# Mutating a minibinder against a YHS domain protein

The target, a YHS domain protein from Bacteroidota: MRKLIFKLMLLYASFLQAQTNQKNGVAIEGHDPVAYFTMNKAVRGSKQLQAKFEDATYYFATIDNKRLFEENPRKYIPQYGGYCAYGMSNGYKAPIEPEAFTIVDGKLYLNYNLEVRKEWQKERDERIKRADANWNKMHKK

The starting minibinder: MTDEERKARILALIERMKAEGFKDPELKQLQYVVREGGDFSPAIIQELKELVEKHEAEKGGDFEFDEEIDQ

The predicted pose of the binder on its target:
């Protein structure tokens, strides 16, 4: 019985995607989440300047950005765990390209690539509303 | 149907859509999610259906959707 329960738990876990979109535990392909807000561009962070938040590690380009993040990480993390905002509007988790980003009302949104970002922009307000609902449903308390 | 069989059918459907001239940029994203992410959820299938319906409404035709993946 215990071995069957453990096997079922391992099988269940293998069907779950992480809450935060990450590669080898690193979010946003190692790009600095604070720099999106301060520099309005995708900037690679350094492995030597990192902080963990929830289930992922974030890299930073500067020690000041790391400190800003540590003071208020929710201000800087991307929406939907860093999964594609377009995919989330349709109810699934998809990867992103760090350069395919948009800041709307102080929130960071990422997309699969620039072409998908263009499609997302066509109905942006509606897609944000749907993605917010889908994300909350997937991760309700 | 097994997850492996479902994955293969969804990927084959996407390839047929590309071959018949679907150019929607989200097809590449959907292909990646299925192939690399292993997501075979109803949400993926529903978006594929909607793309087919949109294409048929705009251009005509009778693209044959794989109904066995729609369960």
């Amino acid at each position: 019985m215990r071995k069957l329960i453990f096997k079922l738990m391992l099988l269940y876990a293998s069907f779950l995607q992480a809450q935060t979109n990450q590669k080898n535990g690193v979010a946003i392909e190692g790009h600095d989440p604070v720099a999106y807000f301060t520099m309005n561009k995708a900037v690679r962070g350094s492995k030597q300047l990192q902080a963990k938040f929830e289930d992922a590690t974030y890299y930073f380009a500067t020690i000041d950005n790391k400190r800003l993040f540590e003071e208020n990480p929710r201000k800087y993390i991307p929406q939907y765990g860093g999964y594609c905002a377009y995919g989330m509007s349709n109810g699934y988790k998809a990867p992103i390209e760090p350069e395919a980003f948009t800041i709307v009302d102080g929130k960071l949104y990422l997309n699969y690539n620039l072409e998908v970002r263009k499609e997302w922009q066509k109905e942006r307000d509606e897609r944000i509303k749907r993605a917010d609902a889908n994300w909350n449903k997937m991760h309700k308390k | 149907m097994t997850d492996e069989e479902r994955k293969a059918r969804i990927l084959a459907l996407i390839e047929r859509m590309k071959a018949e001239g679907f150019k929607d940029p989200e097809l590449k994203q959907l292909q990646y999610v299925v192939r690399e992410g292993g997501d075979f959820s109803p949400a993926i299938i529903q978006e594929l259906k909607e793309l087919v319906e949109k294409h048929e409404a705009e251009k005509g035709g009778d693209f044959e959707f794989d109904e066995e993946i729609d369960q």

The site centres on target Tyr92, a loop residue touched by Gln29, Leu30 and Val33 of binder helix 2 and by Ile44 and Glu47 of helix 3. Early in helix 2, Pro25 rests against target Glu115 and Glu119, while Glu26 hydrogen-bonds to target Tyr86. Further along, Tyr32 meets target Pro95 and Tyr112. All structures and binding effects here are computed predictions, not experimental results.

## The face formed by helices 2 and 3

Problem: What follows when Glu47Gln removes a negative charge from binder helix 3?

Solution: Predicted affinity increases, and the mutation is carried forward. Gln47 still lies against target Asn90 and Tyr92, but its hydrogen bonds to them pass to binder Glu26. That glutamate gives up its bond to target Tyr86 and no longer sits near the like charge of target Glu119, which may explain the gain.

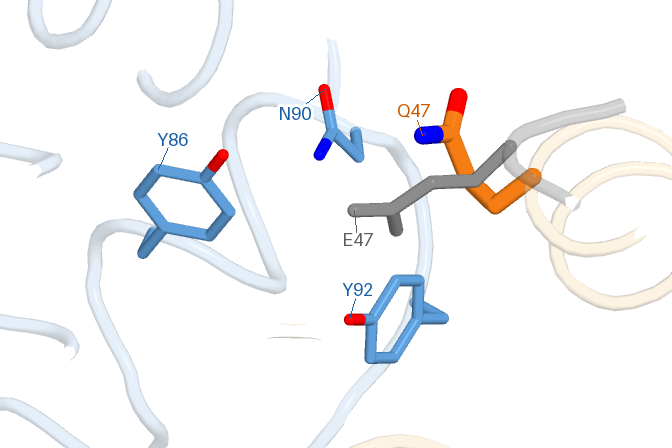
Glu47Gln, with the old side chain gray, the new one orange, and target Tyr86, Asn90 and Tyr92 blue. These views use one predicted model apiece and draw its polar contacts as dashes; the discussion ignores those that don't recur across predictions.

Problem: How does Pro25Leu, early in helix 2, compare with the best design so far?

Solution: It is expected to reduce affinity sharply. Proline fits against target Glu115, Val116 and Glu119, whereas the leucine variant cannot be placed reliably. The compact, rigid ring may both suit this surface and steady the start of the helix.

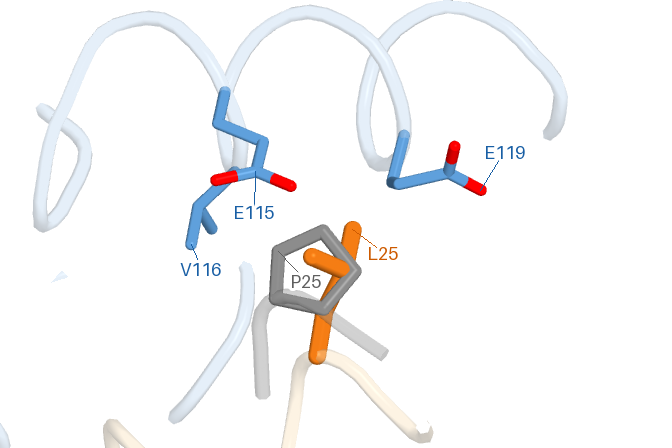
Pro25Leu beside target Glu115, Val116 and Glu119.

Problem: Glu26Asp keeps the charge on a shorter side chain. What is the effect?

Solution: Predicted affinity decreases. Asp26 hydrogen-bonds to target Tyr86 and Asn90, and salt bridges form between Asp26 and target Arg127 and between binder Lys28 and target Glu115. However, the binder shifts, and neither position 26 nor Gln29 keeps its hydrogen bond to target Tyr92. The original fit seems to matter more than the added charge pairs.

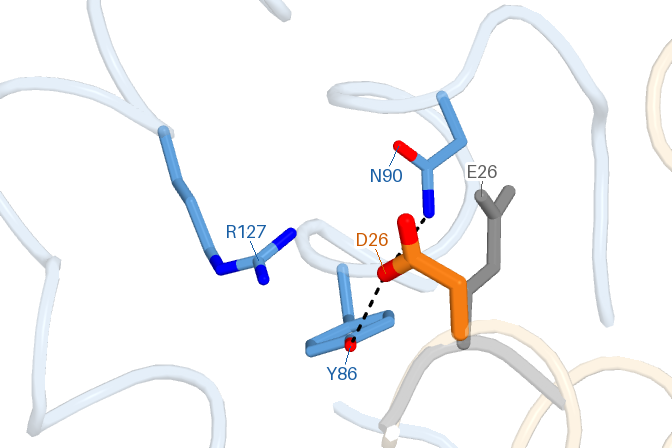
Glu26Asp near target Tyr86, Asn90 and Arg127, with the old binder overlaid on the new pose.

Problem: What does Val33Trp do further along helix 2?

Solution: It is expected to hurt greatly. Valine nestles against target Tyr92 and Ala94, and with tryptophan no dependable binding arrangement emerges. The indole is probably too large for that space.

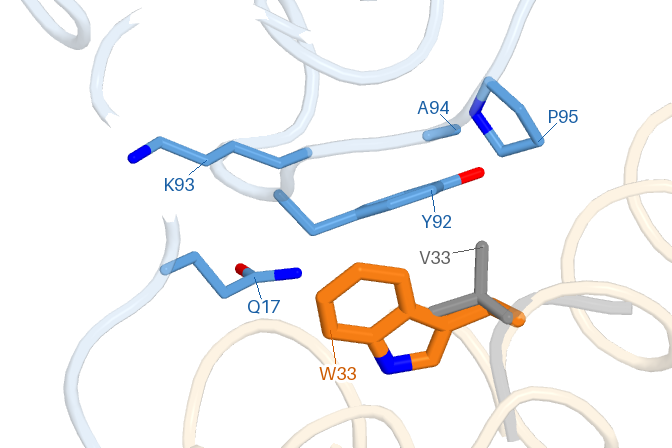
Val33Trp overlaid on the earlier pose, near target Tyr92, Lys93, Ala94 and Pro95.

Problem: Back in helix 3, how does Gln47Ser fare?

Solution: It is expected to enhance affinity, giving a new best design so far. Where glutamine leans on target Asn90 and Tyr92, serine only grazes them. A small, neutral residue may leave binder Glu26 more room to bond there.

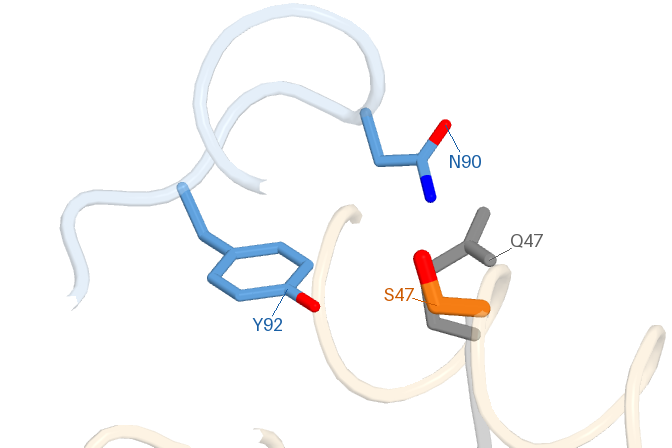
Gln47Ser beside target Asn90 and Tyr92.

## Helix 2 around target Tyr92

Problem: What happens when Glu26Trp exchanges an acid for an aromatic side chain?

Solution: Predicted affinity decreases steeply. Glutamate lies against target Tyr86 and hydrogen-bonds to target Asn90 and Tyr92, while the variant's placement is uncertain. Tryptophan cannot accept hydrogen bonds as a carboxylate does, and its bulk may add to the cost.

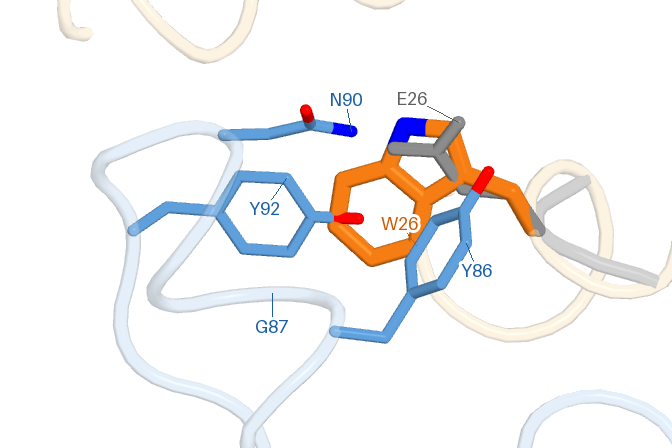
Glu26Trp overlaid on the earlier pose, with target Tyr86, Gly87, Asn90 and Tyr92.

Problem: One helical turn along, what comes of Leu30Tyr?

Solution: A large loss of affinity is predicted. Leucine gives target Tyr92 a nonpolar surface to lie on, but tyrosine yields no convincing complex. Its longer, polar-tipped side chain plausibly crowds the target's ring.

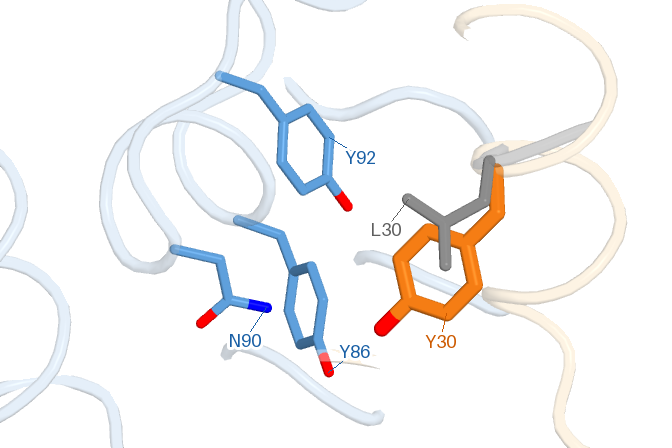
Leu30Tyr with target Tyr86, Asn90 and Tyr92.

Problem: Gln29Ile makes a polar position in helix 2 hydrophobic. How does binding respond?

Solution: Predicted affinity is about the same, so Gln29 stays. Isoleucine loses the hydrogen bond to target Tyr92 and the contact with Ala94, but still touches target Tyr92 and Tyr112 and adds Val116. Nonpolar contact may make up for the missing bond.

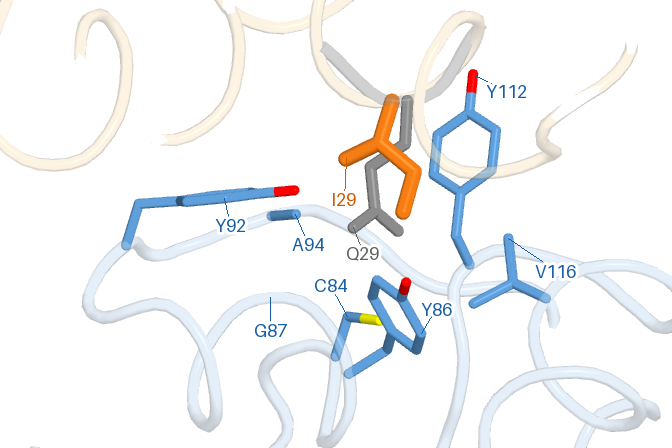
Gln29Ile among target residues including Tyr92, Ala94, Tyr112 and Val116.

## Helix 2 along the target's loops

Problem: What does Gly37Gln change at the far end of helix 2?

Solution: It is expected to help, and it is kept. Glycine has no lasting contact with the target, whereas glutamine reaches the backbone of target Lys93 and hydrogen-bonds to it. This added anchor is the likely source of the gain.

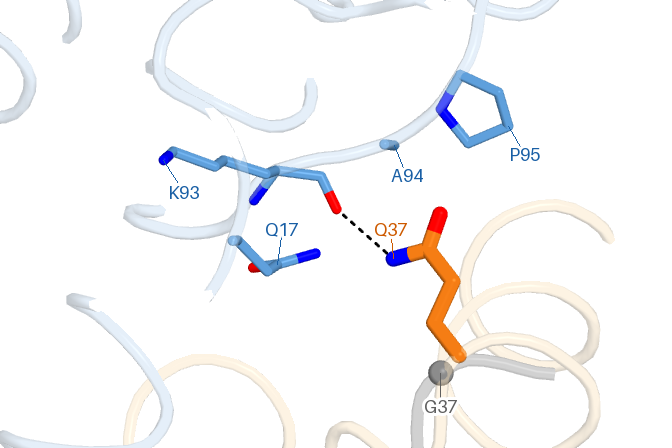
Gly37Gln near target Gln17, Lys93, Ala94 and Pro95, with the old binder overlaid on the new pose.

Problem: Tyr32Phe removes a hydroxyl from helix 2. What is the result?

Solution: Predicted affinity hardly moves, and Tyr32 remains. Either ring lies against target Pro95 and Tyr112, suggesting that the hydroxyl contributes little.

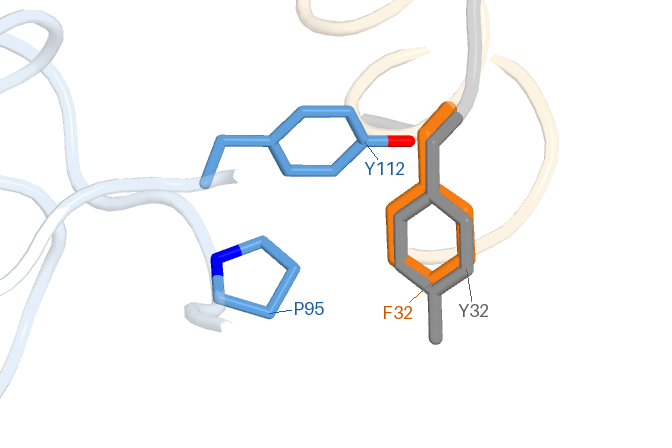
Tyr32Phe beside target Pro95 and Tyr112.

Problem: How does Val33Phe fare at the next position?

Solution: It is expected to reduce affinity severely. Valine's fit against target Tyr92 and Ala94 gives way to a complex that cannot be modelled with confidence. As with tryptophan, the ring probably needs more room than the loop allows.

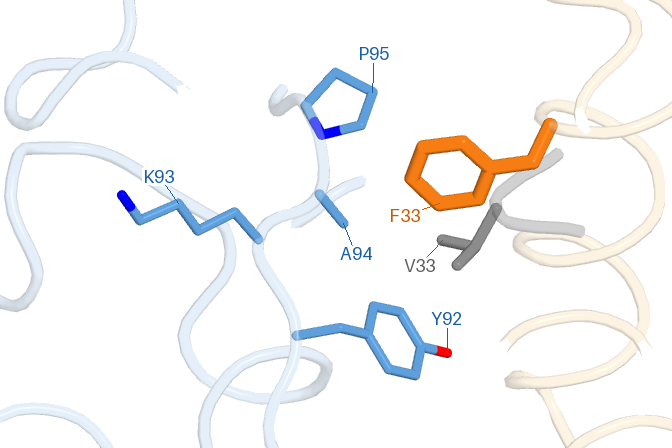
Val33Phe with target Tyr92, Lys93, Ala94 and Pro95.

Problem: What follows from Gln29Val, which brings a short, branched side chain?

Solution: Predicted affinity is essentially unchanged, and the mutation is not adopted. Valine touches target Tyr92 and Tyr112 without glutamine's hydrogen bond or its contact with target Ala94. Together with the isoleucine variant, this suggests that the bond is dispensable when the packing remains.

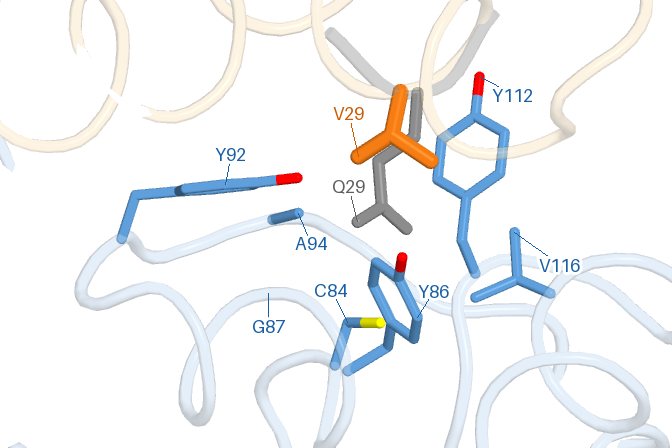
Gln29Val among target residues including Tyr92, Ala94 and Tyr112.

## The start of helix 2 and the periphery

Problem: Glu26Tyr puts a phenol in place of the carboxylate. What does that do?

Solution: Predicted affinity decreases greatly. Tyrosine keeps the contact with target Tyr86 but loses the hydrogen bonds to target Asn90 and Tyr92. Taken with aspartate and tryptophan, it suggests that this position needs both a carboxylate and glutamate's reach.

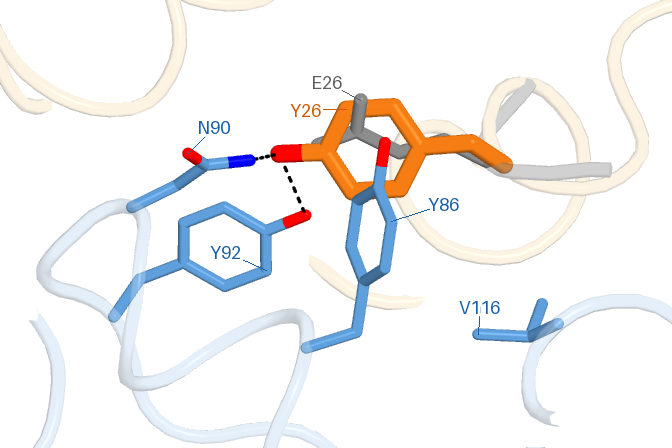
Glu26Tyr with target Tyr86, Asn90, Tyr92 and Val116.

Problem: What is the effect of Ser41Val, in the binder loop between helices 2 and 3?

Solution: It is expected to hurt. Neither residue touches the target consistently, yet binder Glu26 trades its hydrogen bond to target Asn90 for one to Tyr86 and comes near the negative charge of target Glu119. The cost may be indirect, through a change in the loop's shape.

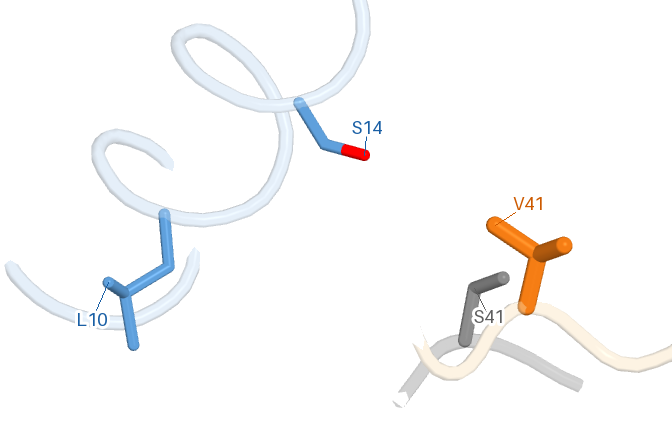
Ser41Val with target Leu10 and Ser14.

Problem: How does Leu13Met, in binder helix 1, compare?

Solution: Predicted affinity increases, and this variant becomes the best design so far. Neither side chain makes a stable target contact. Binder Asp24 is no longer near target Glu119, but that also happens with Glu26Tyr and Ser41Val, so the contacts do not explain the gain.

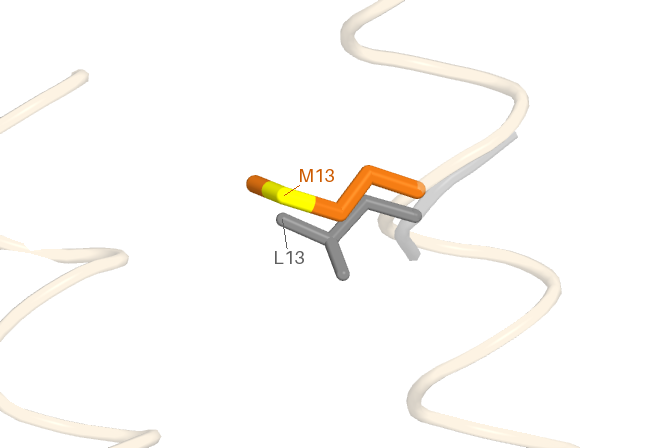
Leu13Met, with no target residue close enough to be drawn.

Problem: What happens when Pro25Asn places a small polar residue early in helix 2?

Solution: It is expected to reduce affinity by a wide margin, so proline stays. Asparagine touches target Glu115 but loses Val116 and Glu119. Since leucine also fares badly, proline's shape and rigidity seem to count for more than hydrophobicity alone.

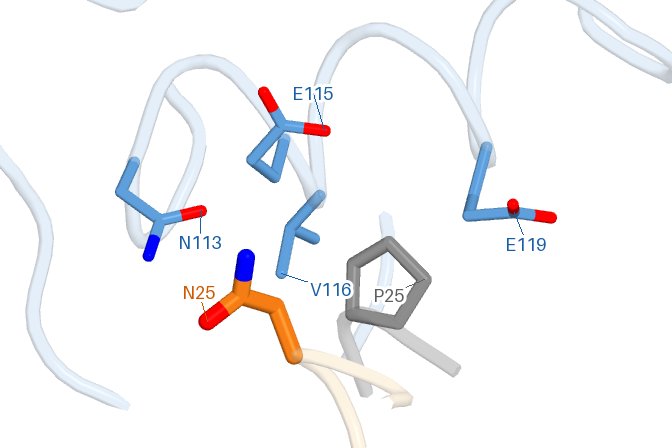
Pro25Asn with target Asn113, Glu115, Val116 and Glu119.

## The whole interface

The best design overall carries Leu13Met, Gly37Gln and Glu47Ser, the last reached by way of glutamine. Its predicted affinity is far higher than that of the start, and its interface is modelled with confidence.

Its sequence: MTDEERKARILAMIERMKAEGFKDPELKQLQYVVREQGDFSPAIIQSLKELVEKHEAEKGGDFEFDEEIDQ

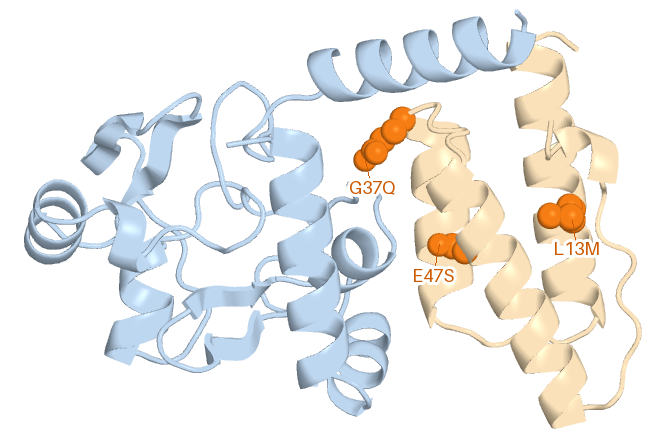
The final complex, with the target pale blue, the binder pale orange, and side chains that differ from the start as orange spheres.

The predictions favor a binder that surrounds target Tyr92 with aliphatic side chains of modest size, here Leu30, Val33 and Ile44. Helix 2 carries most of the interface. It does best with proline at 25 against the target helix, glutamate at 26 to hydrogen-bond with target Asn90 and Tyr92, and glutamine at 37 to reach the backbone of target Lys93. Position 29 accepts glutamine, isoleucine or valine, and position 32 accepts tyrosine or phenylalanine.

Elsewhere in the binder, they favor a small, neutral residue at 47 and, for unclear reasons, methionine at 13. They weigh against aromatic rings at 26, 30 or 33, shortening Glu26, exchanging Pro25 for leucine or asparagine, and valine at loop position 41.